Biochemist: The target is the Fe2OG dioxygenase domain-containing protein from *Streptomyces*, possibly one domain of it, and the binder is a nanobody. Both are numbered sequentially along the chain shown, not by an antibody scheme.
Target: MPSSTADLALEWRESAAGVFTTDSVPTNLTDRMQRVILDSPLWAPAPFGLRAQQSVDVTRRVQQHIPRTRMTDTMLELAEYVTHAVQQAGERLLTGGAASELCVLEYQHTRSGDSFPWHRDSSPERPRCFTMVLYLPYGELRGGATQFQLAESGEPDFEVTARQGRVMLFRSELRHRGQTVSSGDKYALVANFRLRT
Starting nanobody: QVQLVESGGGLVQAGGSLRLSCAASGYIDSYDYMGWFRQAPGKEREGVAAMDLEDGSTLYADSVKGRFTISRDKGKNTVYLQMDSLKPEDTATYYCAAFHLGDVFSGYSHWGQGTQVTVSS

The two are predicted to dock like this:
Amino acid sequence: MPSSTADLALEWRESAAGVFTTDSVPTNLTDRMQRVILDSPLWAPAPFGLRAQQSVDVTRRVQQHIPRTRMTDTMLELAEYVTHAVQQAGERLLTGGAASELCVLEYQHTRSGDSFPWHRDSSPERPRCFTMVLYLPYGELRGGATQFQLAESGEPDFEVTARQGRVMLFRSELRHRGQTVSSGDKYALVANFRLRT
Amino acid sequence: QVQLVESGGGLVQAGGSLRLSCAASGYIDSYDYMGWFRQAPGKEREGVAAMDLEDGSTLYADSVKGRFTISRDKGKNTVYLQMDSLKPEDTATYYCAAFHLGDVFSGYSHWGQGTQVTVSS
Repeated sequence: MPSSTADLALEWRESAAGVFTTDSVPTNLTDRMQRVILDSPLWAPAPFGLRAQQSVDVTRRVQQHIPRTRMTDTMLELAEYVTHAVQQAGERLLTGGAASELCVLEYQHTRSGDSFPWHRDSSPERPRCFTMVLYLPYGELRGGATQFQLAESGEPDFEVTARQGRVMLFRSELRHRGQTVSSGDKYALVANFRLRT
Repeated sequence: QVQLVESGGGLVQAGGSLRLSCAASGYIDSYDYMGWFRQAPGKEREGVAAMDLEDGSTLYADSVKGRFTISRDKGKNTVYLQMDSLKPEDTATYYCAAFHLGDVFSGYSHWGQGTQVTVSS
């Protein structure tokens, strides 16, 4: 565990309206997080849209995940350490200080050739306030950016490259997708938060 | 309180066509997608076609691409699946759903009752 007596200090930039990024997570932490998930037997098919049991290409699974309930103690400890610091930033940057609670925490894996369709993480029937993605790609990753439609144009107008160790923090109602991974493997830690009532 | 009601299933010979309808009651435009899933006996439910409710773009399983077409009549709050060049492998119960990506099989999705499609050789 990185220093147990110090909170993780992160430097954020607003990369687009409602989208924040940081590259300041220590490399030894993100390398360790990557190592504990790589080749883990705990990966299971993710229950996503048309991709859960069936992709747009019926022969391919597009994403696997390790949900919080399946994480080892080490996986969870490392995930919670980063997520706690990001949650504090999200409350400051995206909710004006209103308290939040973690409602989804999981590792995700998207294979070469796969993508994730356009969606929003928040809706009236499933309200969320902000989403965290920590990118942990393995090998030389091409593609796999998180793409946004920030203007209602029908085309992507902003993206965040899935660079090793980068964290993205954004308003959960923003429309986004996972760009096709053209080579390599896209691993990420993803968390969703909702306002504490 | 969204309810989805499918119709249009039936028995058809291989090479034939069917058109499924899914009438929605209630407001569905807050969902990411509306679309069709199918389940054959002994198999897992699989996605067939979906329409992004925001921009109208469509997604198809490769096994049906070029044969099936999803469309929407927003004024009637209804989604259709035109199924052409049907094969025995298309035999299944077809379900309409309104759903959020990543949560299809969660309690946040709405499902119709299903309509049977049987394609005889």
The structures are predicted, and each verdict on binding is computed from how the modelled interface scores, so nothing here is measured. The first mutant carries two swaps, Y31H in CDR1 and L101I in CDR3. Y31 packs against the target's E125, and L101 against its F116, P117 and H119. What happens?

Structural biologist: The pair is predicted to improve binding, so both swaps join the baseline. H31 now hydrogen-bonds to E125, while I101 keeps all three of L101's neighbours. The pose shifts, and H100 loses its contacts with E125. A polar histidine probably suits the acidic E125, but the swaps were not separated.

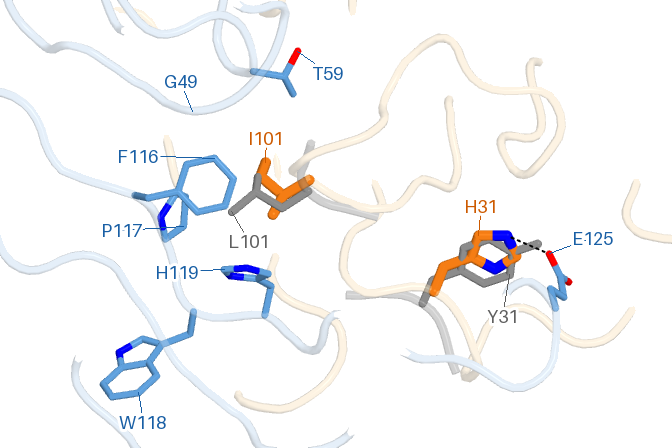
Close-up of L101I and Y31H with target residues G49, T59, F116, P117, W118, H119 and E125; old side chains are gray, new ones orange and the target's residues blue. The close-ups each come from a single predicted structure, whose polar contacts are dashed; the description keeps to bonds found in a majority of the models.

Biochemist: Next is H100S, alone, in CDR3. In the baseline, H100 packs against the target's R126. Does a smaller polar residue do the same job?

Structural biologist: No, the modelled interaction gets weaker, and H100 stays. S100 hardly reaches R126. Y108 gains a hydrogen bond to the target's E125 and F105 packs on its V104, yet these don't make up the difference. Serine is probably too small to replace histidine's contact surface.

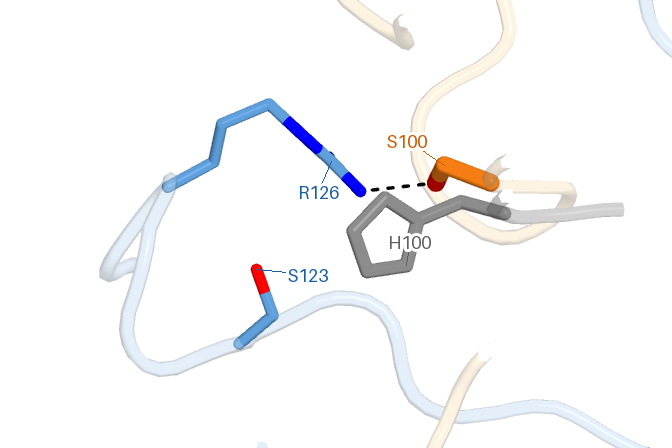
Close-up of H100S with target residues S123 and R126.

Biochemist: Now D29S in CDR1 with D103E in CDR3. D29 has no lasting contact with the target, and D103 forms a salt bridge with the target's R126. Does one extra carbon in the acid matter?

Structural biologist: The modelled interface improves, and both swaps are carried forward. E103 packs on R126 and pairs with R128 instead, while S29 only grazes the target's S123 and P124. The longer acid may suit this arginine-rich patch better, though D29S could also contribute.

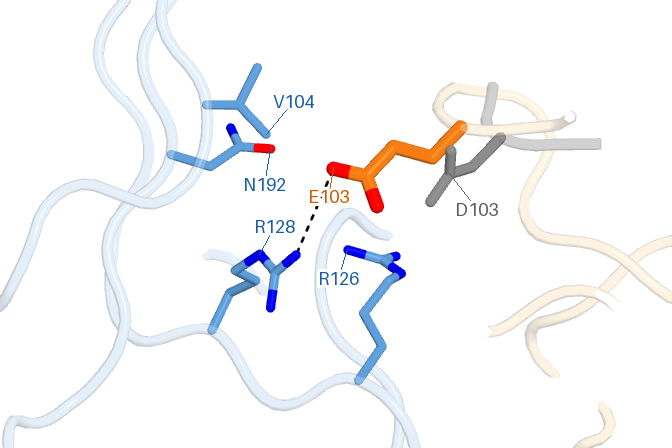
Close-up of D103E with target residues V104, R126, R128 and N192.

Biochemist: The next mutant adds bulk twice, with S29Y in CDR1 and G102W in CDR3. S29 grazes S123 and P124, and G102 makes slight contact with the target's F116.

Structural biologist: Together they are predicted to be very harmful, so the baseline stands. W102 packs on the target's F116, H119, D121 and R126, but Y29 finds no stable partner. The pose shifts, and H100 loses its hydrogen bond to the backbone of the target's R120. Perhaps the added bulk disturbs the fit; the new contacts alone would not suggest so large a loss.

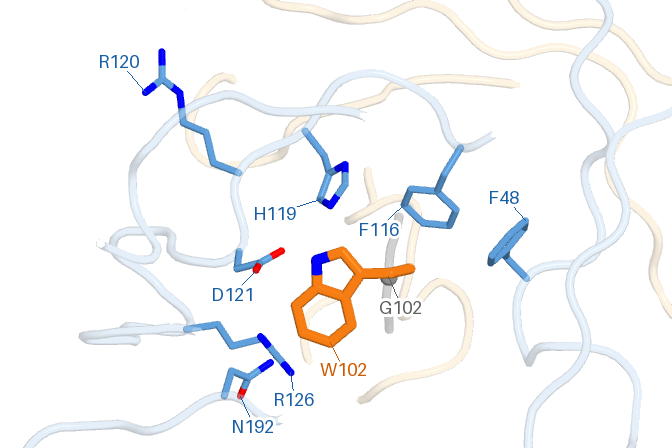
Close-up of G102W with target residues F48, F116, H119, R120, D121, R126 and N192.

Biochemist: Y108L is a single swap in CDR3. Y108 packs on both E125 and R126 of the target. Can a greasy side chain stand in for the aromatic one?

Structural biologist: It is predicted to impair binding, and Y108 is kept. L108 still packs on R126 but loses E125. Leucine has neither the ring nor the hydroxyl, which probably leaves it poorly matched to a charged pair.

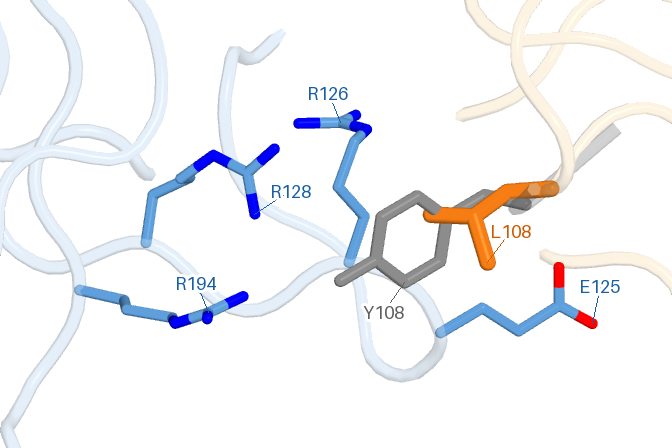
Close-up of Y108L with target residues E125, R126, R128 and R194.

Biochemist: Two CDR2 swaps follow, D52P and L59F. D52 forms a salt bridge with the target's R175, and L59 packs on its L50, A52 and P117.

Structural biologist: The modelled interface deteriorates badly, and neither swap is kept. P52 touches nothing lastingly, and F59 keeps only P117. Proline has no charge to offer R175, a likely part of the loss, but L59F may share the blame.

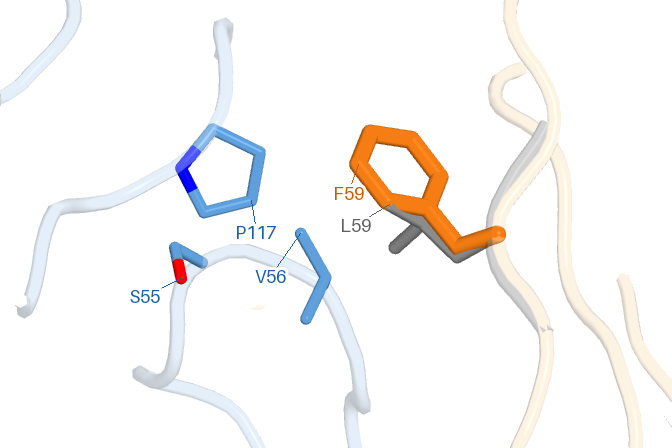
Close-up of L59F, with the old binder laid onto the new pose, and target residues S55, V56 and P117.

Biochemist: Back to Y108, this time as Y108R. The tyrosine's neighbours are still E125 and R126, one acidic and one basic. Which one does arginine answer to?

Structural biologist: Neither, really: R108 makes only marginal contact with both. The swap is predicted to be very harmful, so the baseline is unchanged. The nanobody's V104 also loses its packing on the target's F48. Positive charge beside R126 is a plausible reason.

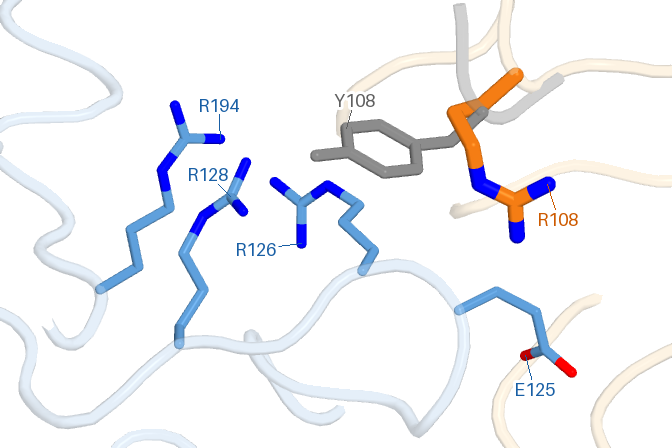
Close-up of Y108R with target residues E125, R126, R128 and R194.

Biochemist: The next mutant pairs F99Y with H100E, both in CDR3. F99 lies lightly against the target's F48. H100 packs on and hydrogen-bonds to R126, and also hydrogen-bonds to the backbone of R120.

Structural biologist: The modelled interaction gets much weaker, and both original residues stay. Neither new side chain is placed reliably in the model, so no replacement contacts can be read. The contacts therefore don't explain the result, nor do they show which swap matters more.

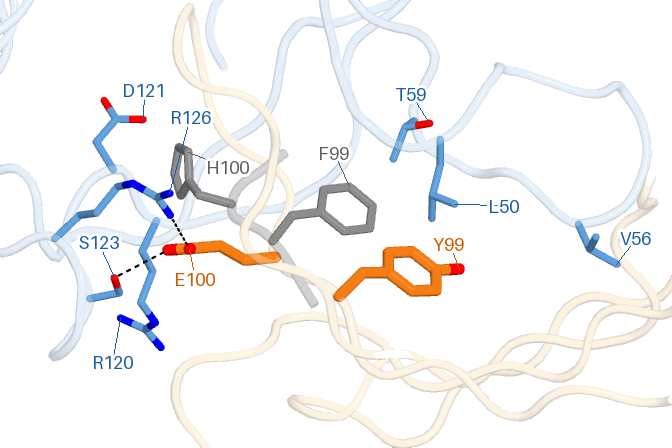
Close-up of H100E and F99Y with target residues L50, V56, T59, R120, D121, S123 and R126.

Biochemist: Then A50L in CDR2 comes with Y108Q in CDR3. A50 has slight contact with the target's L50, and Y108 packs on E125 and R126. Glutamine is polar but uncharged.

Structural biologist: The pair is predicted to be harmful, and the baseline holds. The nanobody's new L50 has no steady contact, and Q108 only skims R126. Glutamine lacks the aromatic surface of tyrosine, which may matter here, although A50L could contribute.

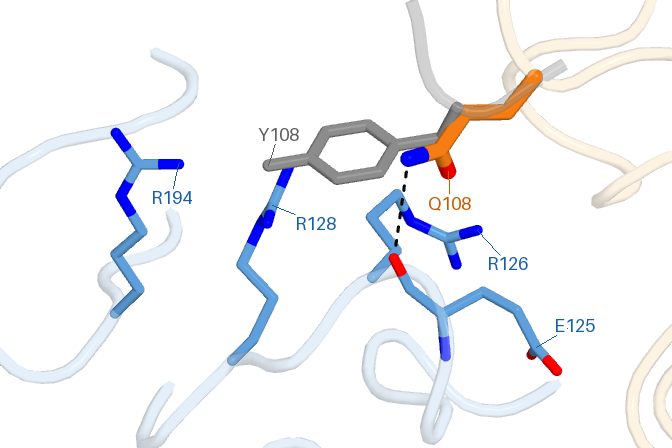
Close-up of Y108Q with target residues E125, R126, R128 and R194.

Biochemist: D52Y and Y108D come together. One removes the acid that pairs with the target's R175; the other puts an acid where Y108 meets E125 and R126.

Structural biologist: Binding is predicted to suffer heavily, so neither is adopted. Y52 does pack on the target's W118, H119 and R175, and D108 packs on R126. Even so, the R175 salt bridge and the E125 contact are gone. Losing the charge pair probably costs more than the aromatic packing returns.

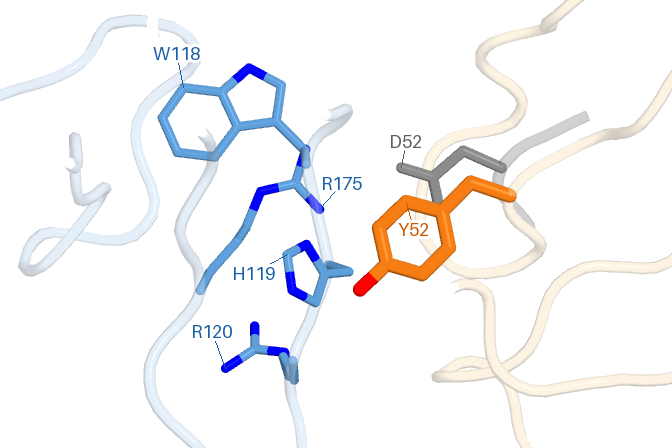
Close-up of D52Y with target residues W118, H119, R120 and R175.

Biochemist: H31R in CDR1 is tried with L59E in CDR2. H31 now packs on the target's R120, and L59 on its L50, A52 and P117.

Structural biologist: The modelled interface deteriorates sharply, and H31 and L59 remain. R31 gains a salt bridge with the target's E173 but sits close to R120, a like charge. E59 has only weak contact with T59 and P117. A charged residue in L59's largely nonpolar surroundings is a likely problem too, but the two effects can't be separated.

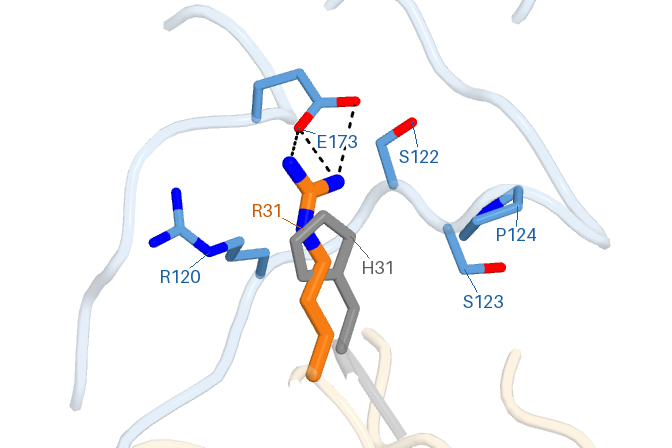
Close-up of H31R with target residues R120, S122, S123, P124 and E173.

Biochemist: D52E keeps the acid facing R175, and Y108L returns alongside it. Is negative charge at position 52 enough?

Structural biologist: Apparently not. The double mutant is predicted to be very harmful, and the baseline stays put. E52 keeps the salt bridge with R175 and packs on the target's W118, but E54 no longer packs on R175. Y108L alone caused a smaller predicted loss, so D52E seems to add harm; perhaps the longer side chain fits less well.

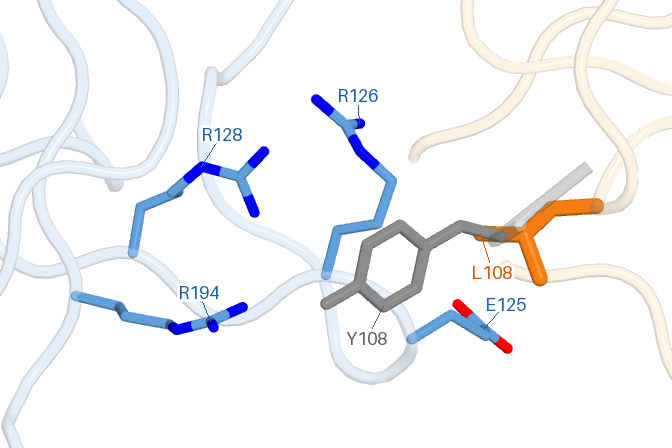
Close-up of Y108L with target residues E125, R126, R128 and R194.

Biochemist: Next, Y27N near CDR1 and F105W in CDR3. Y27 has a glancing contact with the target's E125, and F105 packs on its P47.

Structural biologist: Together they are predicted to be harmless, with binding about the same, so they are not carried forward. N27 loses its slight contact, while W105 still packs on P47 and adds a hydrogen bond to its backbone. Another large aromatic appears to be tolerated beside that proline.

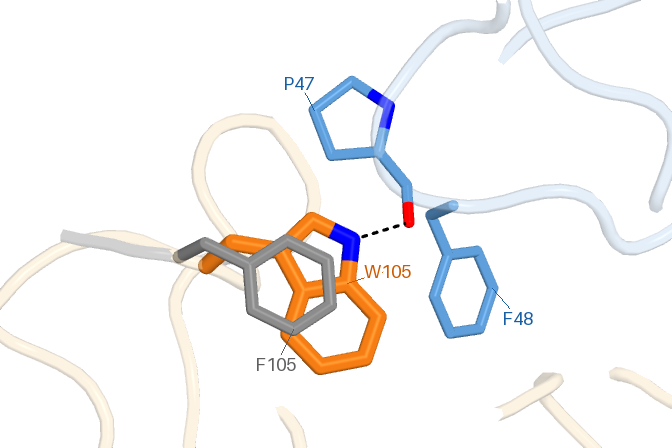
Close-up of F105W with target residues P47 and F48.

Biochemist: D32Q is a single swap in CDR1. In the current baseline, D32 lies near the target's E125, acid beside acid. Does removing the charge matter?

Structural biologist: It is predicted to be helpful, and Q32 enters the baseline. It packs on E125 and hydrogen-bonds to it. The pose shifts: S29 gains packing on P124 and a hydrogen bond to E125, while L59 loses L50 and H100 loses the R120 backbone. Relief of the like-charge clash is the likely reason.

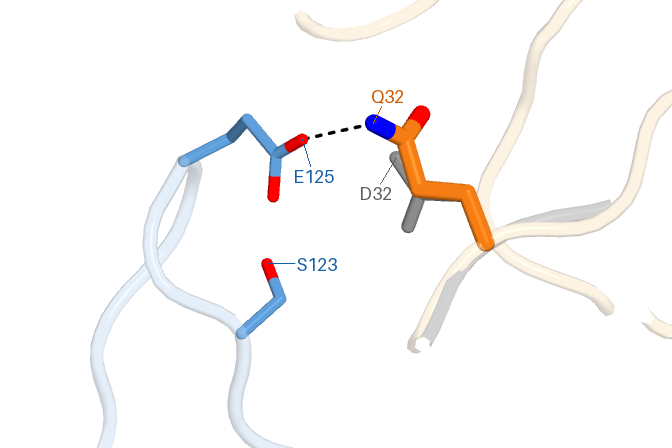
Close-up of D32Q with target residues S123 and E125.

Biochemist: E103V and Y108P are both in CDR3. E103 now forms salt bridges with R126 and R128, and Y108 packs on E125 and R126.

Structural biologist: The modelled interaction becomes far weaker, so both residues are retained. V103 packs on the target's D121 and V190, and its backbone hydrogen-bonds to the target's Q108. P108 finds no stable contact, and S29 loses P124 and E125. Valine cannot pair with the arginines, a probable cause alongside the lost tyrosine.

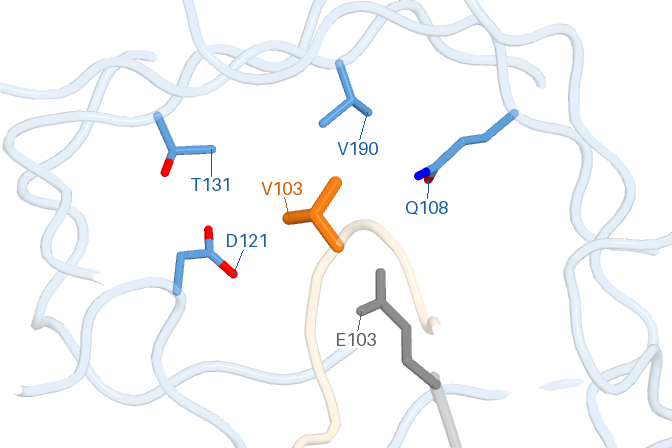
Close-up of E103V, with the old binder laid onto the new pose, and target residues Q108, D121, T131 and V190.

Biochemist: E54V tests CDR2 by itself. E54 makes salt bridges with the target's R120 and R175, but it also sits near E152, another acid.

Structural biologist: It is predicted to impair binding severely, and E54 stays. V54 still packs on R175, but both salt bridges vanish, and S29 loses its contacts as the pose shifts. Pairing with two arginines probably outweighs the nearby like charge.

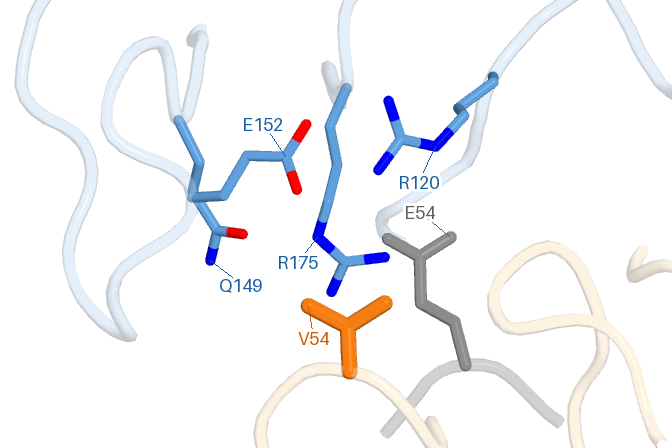
Close-up of E54V with target residues R120, Q149, E152 and R175.

Biochemist: Last, S29T in CDR1 and D55Y in CDR2. S29 packs on P124 and hydrogen-bonds to E125 through both side chain and backbone. D55 forms a salt bridge with R175.

Structural biologist: The modelled interface gets worse, and neither swap is kept. T29 has no steady contact. Y55 hydrogen-bonds to E152 and packs on E152, G154 and R175, but the salt bridge is lost. That missing charge pair may matter, as may the changes at position 29.

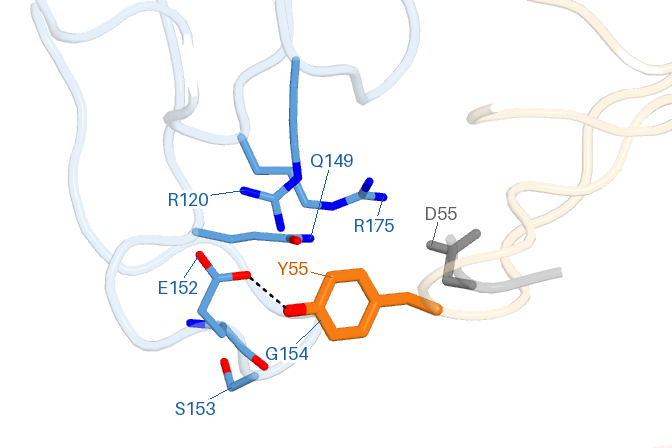
Close-up of D55Y with target residues R120, Q149, E152, S153, G154 and R175.

Biochemist: Which design finishes best?

Structural biologist: The D32Q mutant. It carries D29S, Y31H, D32Q, L101I and D103E, and its predicted binding is far better than the start's.
Final nanobody: QVQLVESGGGLVQAGGSLRLSCAASGYISSHQYMGWFRQAPGKEREGVAAMDLEDGSTLYADSVKGRFTISRDKGKNTVYLQMDSLKPEDTATYYCAAFHIGEVFSGYSHWGQGTQVTVSS

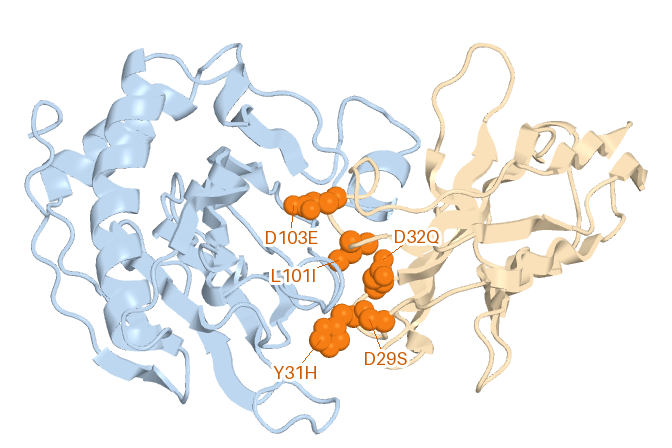
The whole final complex, with the target in pale blue, the binder in pale orange and the side chains that differ from the start as orange spheres.

Biochemist: So what does this target want from a binder?

Structural biologist: The predictions favor acids facing its arginines. In CDR2, E54 pairs with R120 and R175, and its loss alone is very costly. D52 and D55 also pair with R175. Every swap at 52 does badly, even to glutamate, though always with a partner swap. In CDR3, glutamate at 103 suits R126 and R128.

Near the target's E125, the predictions favor polar, uncharged side chains. Q32 has the clearest support, since D32Q was tested alone. S29 and H31 fit the same pattern, but their swaps always came in pairs.

Y108 bridges E125 and R126, and no substitute matches it: leucine and arginine fail alone, and glutamine, aspartate and proline fail in pairs. H100 is also worth keeping, since serine alone weakens the modelled interaction.

For the nonpolar patches, I101 covers F116 and P117, an aromatic at 105 suits P47, and leucine at 59 is safer than phenylalanine or glutamate, though both of those were tested in pairs.

Biochemist: And what should a designer avoid?

Structural biologist: Avoid giving up the acids that face R120, R175, R126 and R128, placing an acid beside E125, or placing a positive charge beside R126. Be wary of bulk at 29 and 102, where the evidence is one double mutant. And don't simply count contacts: several mutants gain new ones and are still predicted to bind worse.